A binder for the DNA repair protein RadC from Bacillota faces a chemically mixed surface. The site is mostly helical, and its exposed leucines and isoleucines lie among charged side chains and short polar loops. The problem is to cover the nonpolar groups while leaving the polar ones either a partner or access to water.

Target sequence: METILEIVRIEQVIREAEEGVNYIIRSPEDGAKIASRFIGRDDREVFFVMCLNTKNNVVAVHRCHVGSLNASLVHPREVFKSAILNNAASVIVAHQHPSGDITPSMEDINVTKRLVEAGKLLGIEVLDHLVVNSDNSFTSLKERGYI

Starting minibinder, 94 residues: DREEARRNMRYYAQKYLRAKTDEEFRKYAKKYVAEGKKIGDIPKLIYRRLYRLKEILGEEEVTPEFLELIEKFKKLVIENGGDPEKVINAPNNQ

Backbone model:
Amino acid sequence: METILEIVRIEQVIREAEEGVNYIIRSPEDGAKIASRFIGRDDREVFFVMCLNTKNNVVAVHRCHVGSLNASLVHPREVFKSAILNNAASVIVAHQHPSGDITPSMEDINVTKRLVEAGKLLGIEVLDHLVVNSDNSFTSLKERGYI
Amino acid sequence: DREEARRNMRYYAQKYLRAKTDEEFRKYAKKYVAEGKKIGDIPKLIYRRLYRLKEILGEEEVTPEFLELIEKFKKLVIENGGDPEKVINAPNNQ
């Protein structure tokens, strides 16, 4: 219940799809722009989940309210619970480093591998993991070969 | 018909995710489930995926709140004439 309530707080900004904002994901750049808007200026590490339908439209977003990406804070349960309840076909995950550095850490890579394996078992594909900042810079872990 | 039910499900999902209270959440979650039944059985899909997520997590990392959520969807499956064992053994597809 509390995780869903935190999703509601983030979801207040999704109304932009009704105001002409395009939430179709055709490339990592599209996903990074969305993620940067939601979390790119946060002074804490926030793990951001975009839930996609079969046409790659973003239909829901949520932030896992966490202070760091250690194993106990970024868990497949928190990522996929929201995706399951929203009937997502796939997800793109993202986070930012407070420093603004977009270099993936070993922890980022390990979290990504765990999420990809969970997604395979659940039938909800993890399409990418994006490290973003407020300057529209990003790193795609898929482009780097980790997915 | 099926397109309308899917549209309604999307609407109710947005509502229950935006819910400010547990009462609003349950209200819109119930409407979401009702629409899903018109077009195949989204509650069964949700139950299967939550159950499998529990299996992935291992018992020590499963919270009471998460188990309660799984039980709520299991009961929905049963109350609507479904067999939870068949649901959890169905393929992931579609």

All structures and binding effects here are computed rather than measured, so they may be mistaken. Each step makes one or more substitutions in the template, meaning the best design so far, and is compared with it. Residues belong to the binder unless marked as the target's.

## Step 1: Y16I and R52M

Y16, in helix 1, rests against target L85, while R52, in helix 3, only grazes target L121 and L122. The predicted binding outlook for Y16I with R52M is strongly positive, and this variant becomes the template.

Neither I16 nor M52 makes more than glancing contact with those same residues. Instead the binder shifts: A13 meets target L85, L17 meets target K81, and R10 forms a salt bridge with target E18, while I42 leaves target N87. A smaller residue at 16 may let helix 1 settle better, and an uncharged one at 52 may suit the nearby leucines, but their shares cannot be separated.

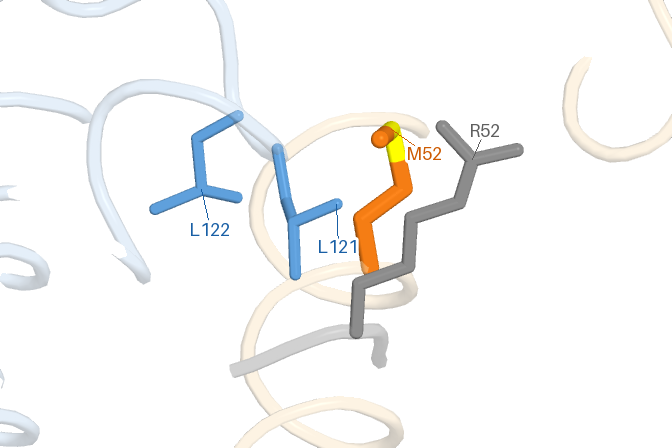
R52M beside target L121 and L122, with the old side chain gray, the new one orange and target residues blue. Dashes in these pictures mark polar contacts in a single prediction; the discussion ignores those that don't recur across predictions.

## Step 2: R49I

R49, in helix 3, lies against target I84 and I124 and hydrogen-bonds to the backbone of target A88 and G123. Given R49I, the variant is expected to fall far short of the template in binding RadC.

No reliable bound arrangement emerges. Arginine combines a long hydrocarbon stem with a tip that donates hydrogen bonds. Isoleucine keeps the nonpolar character but has neither the reach nor the donors, which probably explains the loss.

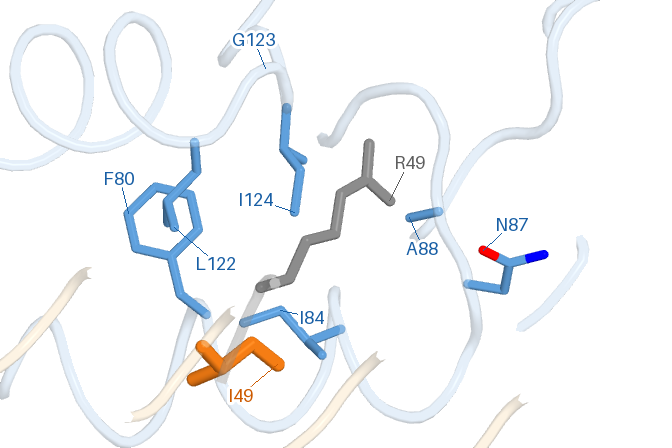
R49I, overlaid on the template's pose, with target F80, I84, N87, A88 and L122 to I124.

## Step 3: A13Y and L50Y

A13, in helix 1, contacts target L85, and L50, in helix 3, contacts target I84. On a quick reading of the prediction, A13Y with L50Y seems to hurt binding badly.

The binder can no longer be placed with confidence. Both positions face the same target helix, where tyrosine rings may simply not fit, though either substitution could be responsible.

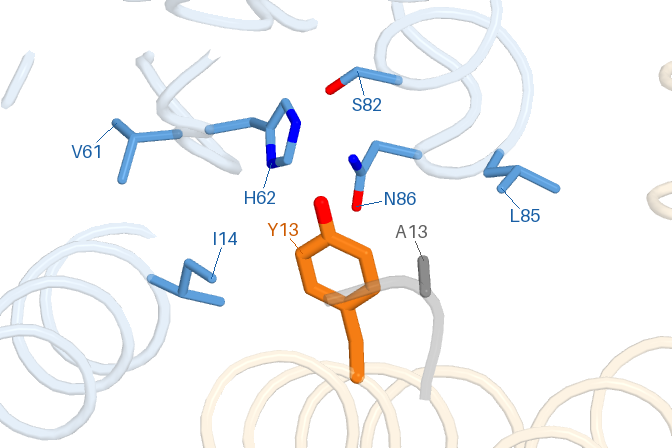
A13Y, overlaid on the template's pose, with target I14, V61, H62, S82, L85 and N86.

## Step 4: Y32T

Y32, in helix 2, leans on target L85 and hydrogen-bonds to its backbone. For Y32T, the computed binding outlook is negative.

T32 has no lasting contact with the target, and the salt bridge from R10 to target E18 also disappears. Threonine has a hydroxyl too, but presumably holds it too close to the helix to span the gap.

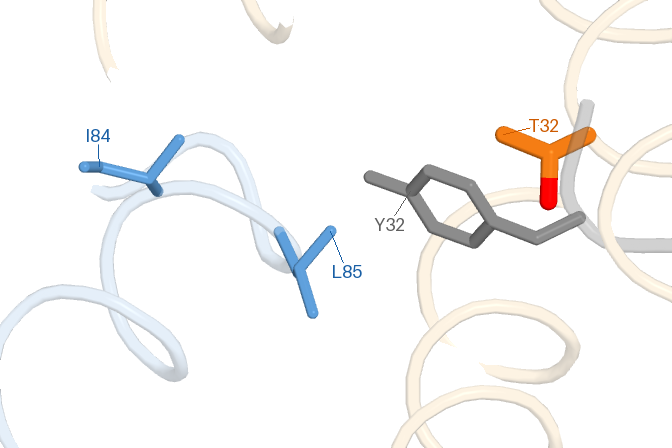
Y32T near target I84 and L85.

## Step 5: Q14F and R49L

Q14, in helix 1, hydrogen-bonds to the backbone of target V61. R49 touches target I84 and I124 and bonds to the backbone of target A88 and G123. With Q14F and R49L, the variant is expected to bind far less well than the template.

There is no trustworthy pose to inspect. Neither new side chain can form hydrogen bonds. Step 2 suggests that losing R49 could be enough, so the effect of Q14F remains unknown.

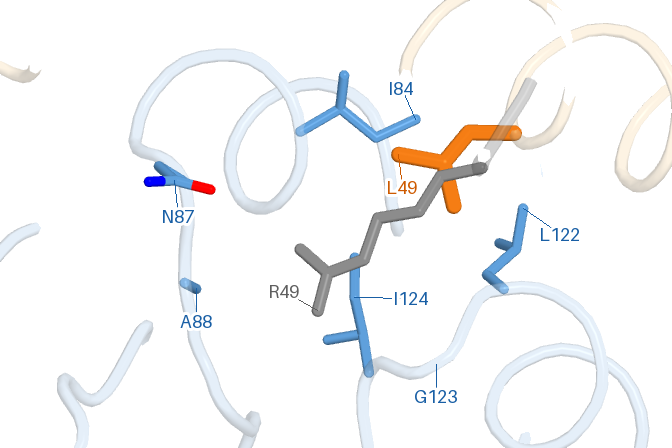
R49L among target I84, N87, A88, L122, G123 and I124.

## Step 6: R6I

R6, in helix 1, has no persistent partner on the target. At first pass, R6I seems to help predicted binding, and it joins Y16I and R52M in the template.

I6 only brushes target N87. Nearby, R10 trades its salt bridge with target E18 for a hydrogen bond to the backbone of target N86. R18 gains contact with target E6, and E61 with target L73. The benefit may be indirect, with the removal of a charge one turn away letting R10 reposition.

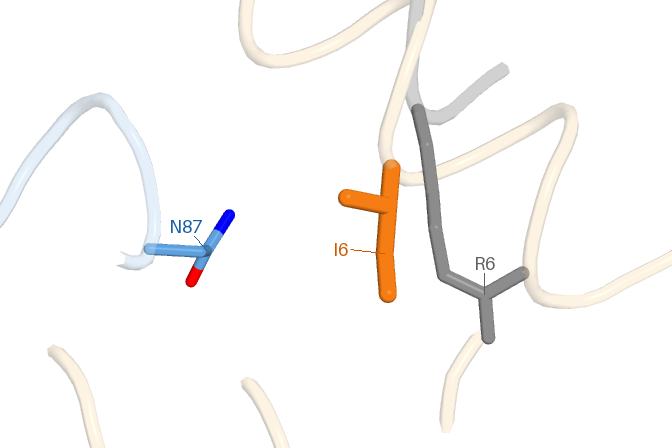
R6I beside target N87.

## Step 7: L50N

L50 sits against target I84 from helix 3. The modelled binding outlook for L50N is strongly negative.

No convincing complex is found. Asparagine is close to leucine in size, but burying its amide against a hydrocarbon costs hydrogen bonds to water. Together with the less clear-cut tyrosine result in step 3, this suggests a need for a medium-sized nonpolar residue.

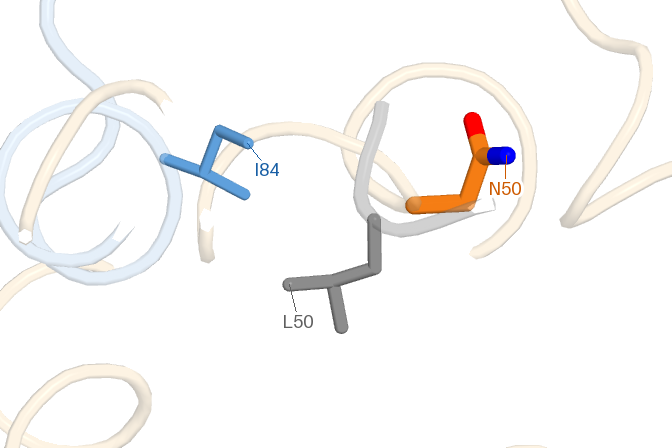
L50N, overlaid on the template's pose, beside target I84.

## Step 8: D1S

D1, at the binder's amino terminus, makes no stable contact with RadC. Given D1S, the variant is expected to roughly equal the template in binding, and the template keeps D1.

S1 finds no partner either, as suits a position outside the interface. R18 loses its packing against target E6 and I7 at no apparent cost.

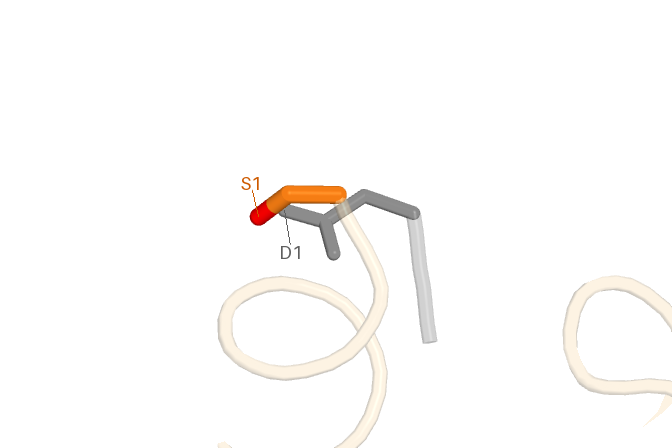
D1S, with no target residue near enough to draw.

## Step 9: L17G and F66Y

L17, in helix 1, nestles among target K81, S82 and L85, and F66, in helix 4, also touches target K81. In brief, L17G with F66Y seems to hurt predicted binding severely.

G17 loses touch with the target, while Y66 contacts target R77 and K81. The binder shifts, gaining contacts through E61, L69 and F73 but losing others, including the hydrogen bond from Y32 to target L85. Glycine removes packing and tends to destabilize helices, making it a plausible cause, although it is not tested alone.

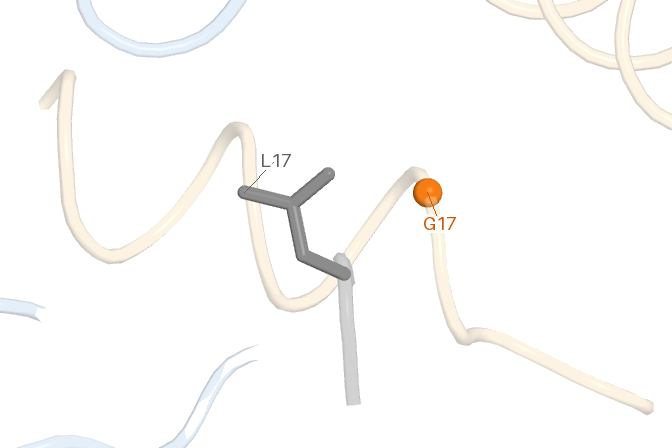
L17G, with the old binder overlaid on the new pose and no target residue near enough to draw.

## Step 10: L17W

Here only L17 changes, again starting from its contacts with target K81, S82 and L85. The predicted outlook for binding with L17W is strongly negative.

W17 retains only target K81, and gains elsewhere, including a salt bridge from E61 to target R114, do not compensate. The broad, rigid ring probably cannot sit where leucine does. With glycine also faring poorly, fit appears to matter more than sheer nonpolar area.

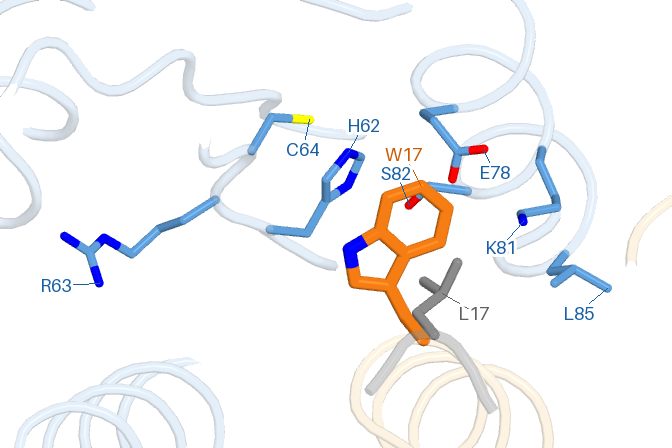
L17W among target H62, R63, C64, E78, K81, S82 and L85.

## Step 11: R18K

R18, in helix 1, lies along target T3, E6 and I7, with a hydrogen bond to the threonine's backbone and a salt bridge to the glutamate. Given R18K, binding is expected to be about level with the template, which stays unchanged.

K18 holds none of these contacts steadily. They may be worth little because they lie at the rim of the site, where water competes for polar groups.

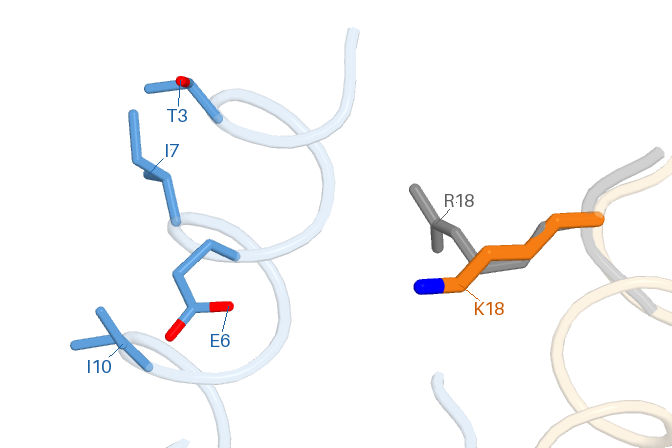
R18K beside target T3, E6, I7 and I10.

## Step 12: R10K

R10, in helix 1, presses against target V59 and N86 and hydrogen-bonds to the backbone of target N86 and N87. A quick look at the prediction suggests that R10K hurts binding.

K10 only skims target V59 and N86, and the hydrogen bonds are gone. Since the charge is preserved, arginine's flat, multi-donor guanidinium group is the likely difference. The same conservative exchange can thus be neutral at one position and costly at another.

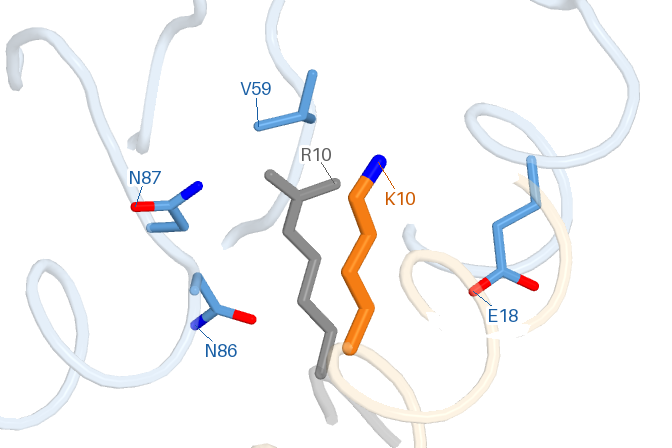
R10K near target E18, V59, N86 and N87.

## Step 13: R10S and Y32M

R10 bonds to the backbone of target N86 and N87, and Y32 to that of target L85, with both adding packing. For R10S with Y32M, the computed binding outlook is strongly negative.

S10 makes only faint contact with target V59, A60 and N86, as does M32 with target L85. The binder moves, and new contacts from I46, E61 and T63 do not rescue it. In light of steps 4 and 12, both substitutions probably contribute by releasing the same stretch of target backbone.

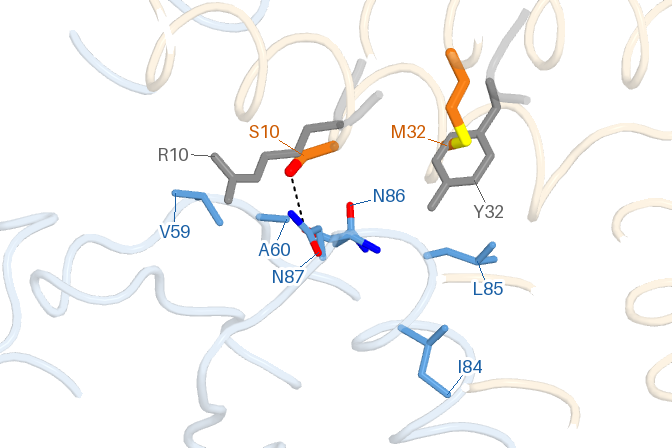
R10S and Y32M with target V59, A60 and I84 to N87.

## Step 14: R18L

R18 touches target T3, E6 and I7, pairing its charge with the glutamate. With R18L, the variant is expected to bind about as well as the template, and it is not carried forward.

L18 keeps only the contact with target I7. As both lysine and leucine are tolerated, neither the salt bridge nor the positive charge seems necessary here.

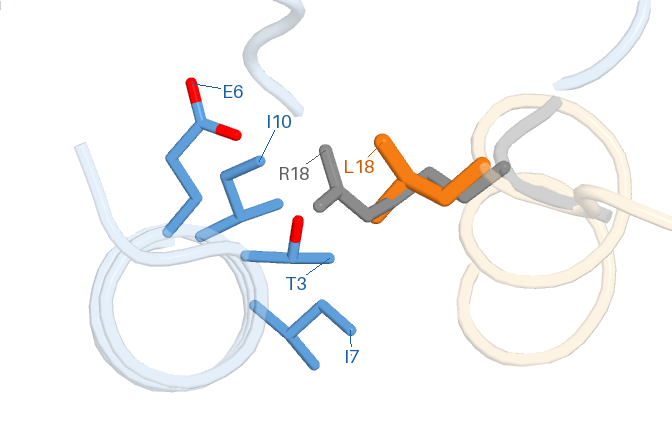
R18L beside target T3, E6, I7 and I10.

## Step 15: L69V

L69 reaches from helix 4 to target L85. In short, L69V seems to hurt modelled binding greatly.

V69 makes no steady contact, and new polar links from E61 to target H75 and R77 fail to make up the difference. Valine is shorter and less favorable in a helix, so it may both leave a gap and disturb helix 4.

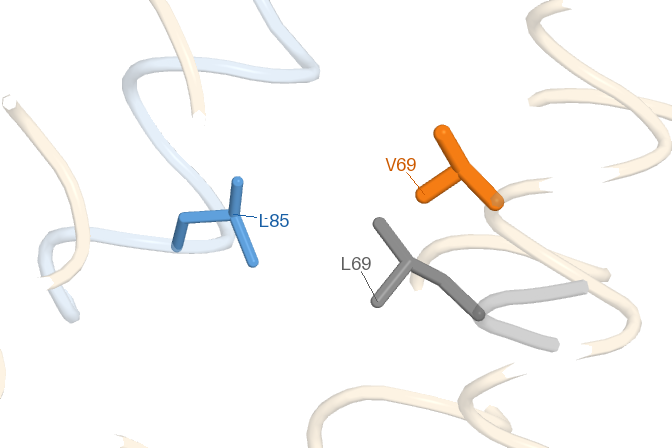
L69V beside target L85.

## Step 16: M9L and I56Y

M9, in helix 1, lightly touches target L85 and N87, while I56, in helix 3, rests on target A118, L121 and L122. The predicted binding outlook for M9L with I56Y is neutral, and the template stands.

L9 still grazes target L85. Y56 keeps target A118 and L121 and exchanges target L122 for packing and a hydrogen bond with target E117. There appears to be room for a ring here, although opposing effects of the two substitutions could cancel.

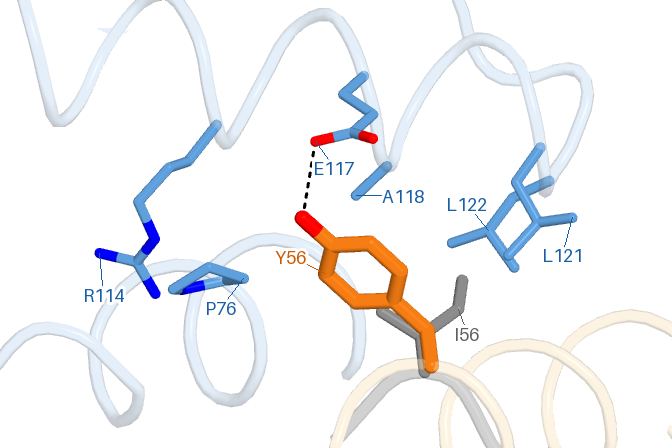
I56Y among target P76, R114, E117, A118, L121 and L122.

## Step 17: K20L and R49F

K20, in a loop, touches target T3. In this template, R49 lies on target I84 and I124 and hydrogen-bonds to the backbone of target L122 and G123. Given K20L and R49F, the variant is expected to fall far below the template in binding.

Its placement on RadC is uncertain. K20L cannot be judged separately, but phenylalanine, like isoleucine and leucine, lacks arginine's donors, which offers a common explanation for all the variants at 49.

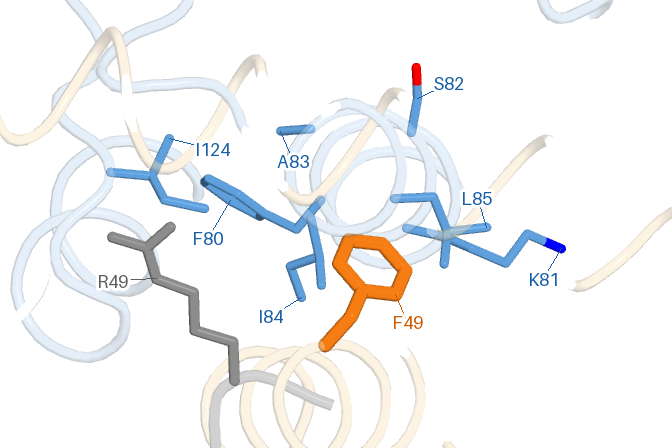
R49F, overlaid on the template's pose, with target F80 to L85 and I124.

## What RadC asks of a binder

The best design overall is the template from step 6, which carries R6I, Y16I and R52M and is predicted to bind far better than the start.

Final sequence: DREEAIRNMRYYAQKILRAKTDEEFRKYAKKYVAEGKKIGDIPKLIYRRLYMLKEILGEEEVTPEFLELIEKFKKLVIENGGDPEKVINAPNNQ

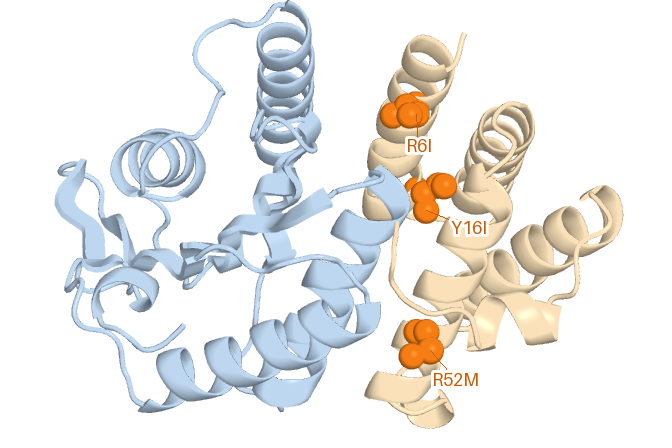
The final complex, with the target pale blue, the binder pale orange and the side chains changed by R6I, Y16I and R52M as orange spheres.

The predictions favor a closely fitted nonpolar core over target K81, I84 and L85, with leucine at binder positions 17, 50 and 69. They argue against a bulky ring at 17, a polar amide at 50 and a shorter side chain at 69. Keeping A13 small looks prudent, though that evidence comes from a paired substitution.

Around this core, they favor long side chains that both pack and hydrogen-bond to the target's backbone: arginine at 49 and 10, and tyrosine at 32. Nonpolar replacements at 49 are especially disfavored, and even lysine falls short at 10.

At the margins, the predictions prefer isoleucine at 6 and the combination of I16 and M52, although these residues make little direct contact. Positions 1 and 18 tolerate the changes tried, as do 9 and 56 together, so they appear to be the safest places to vary.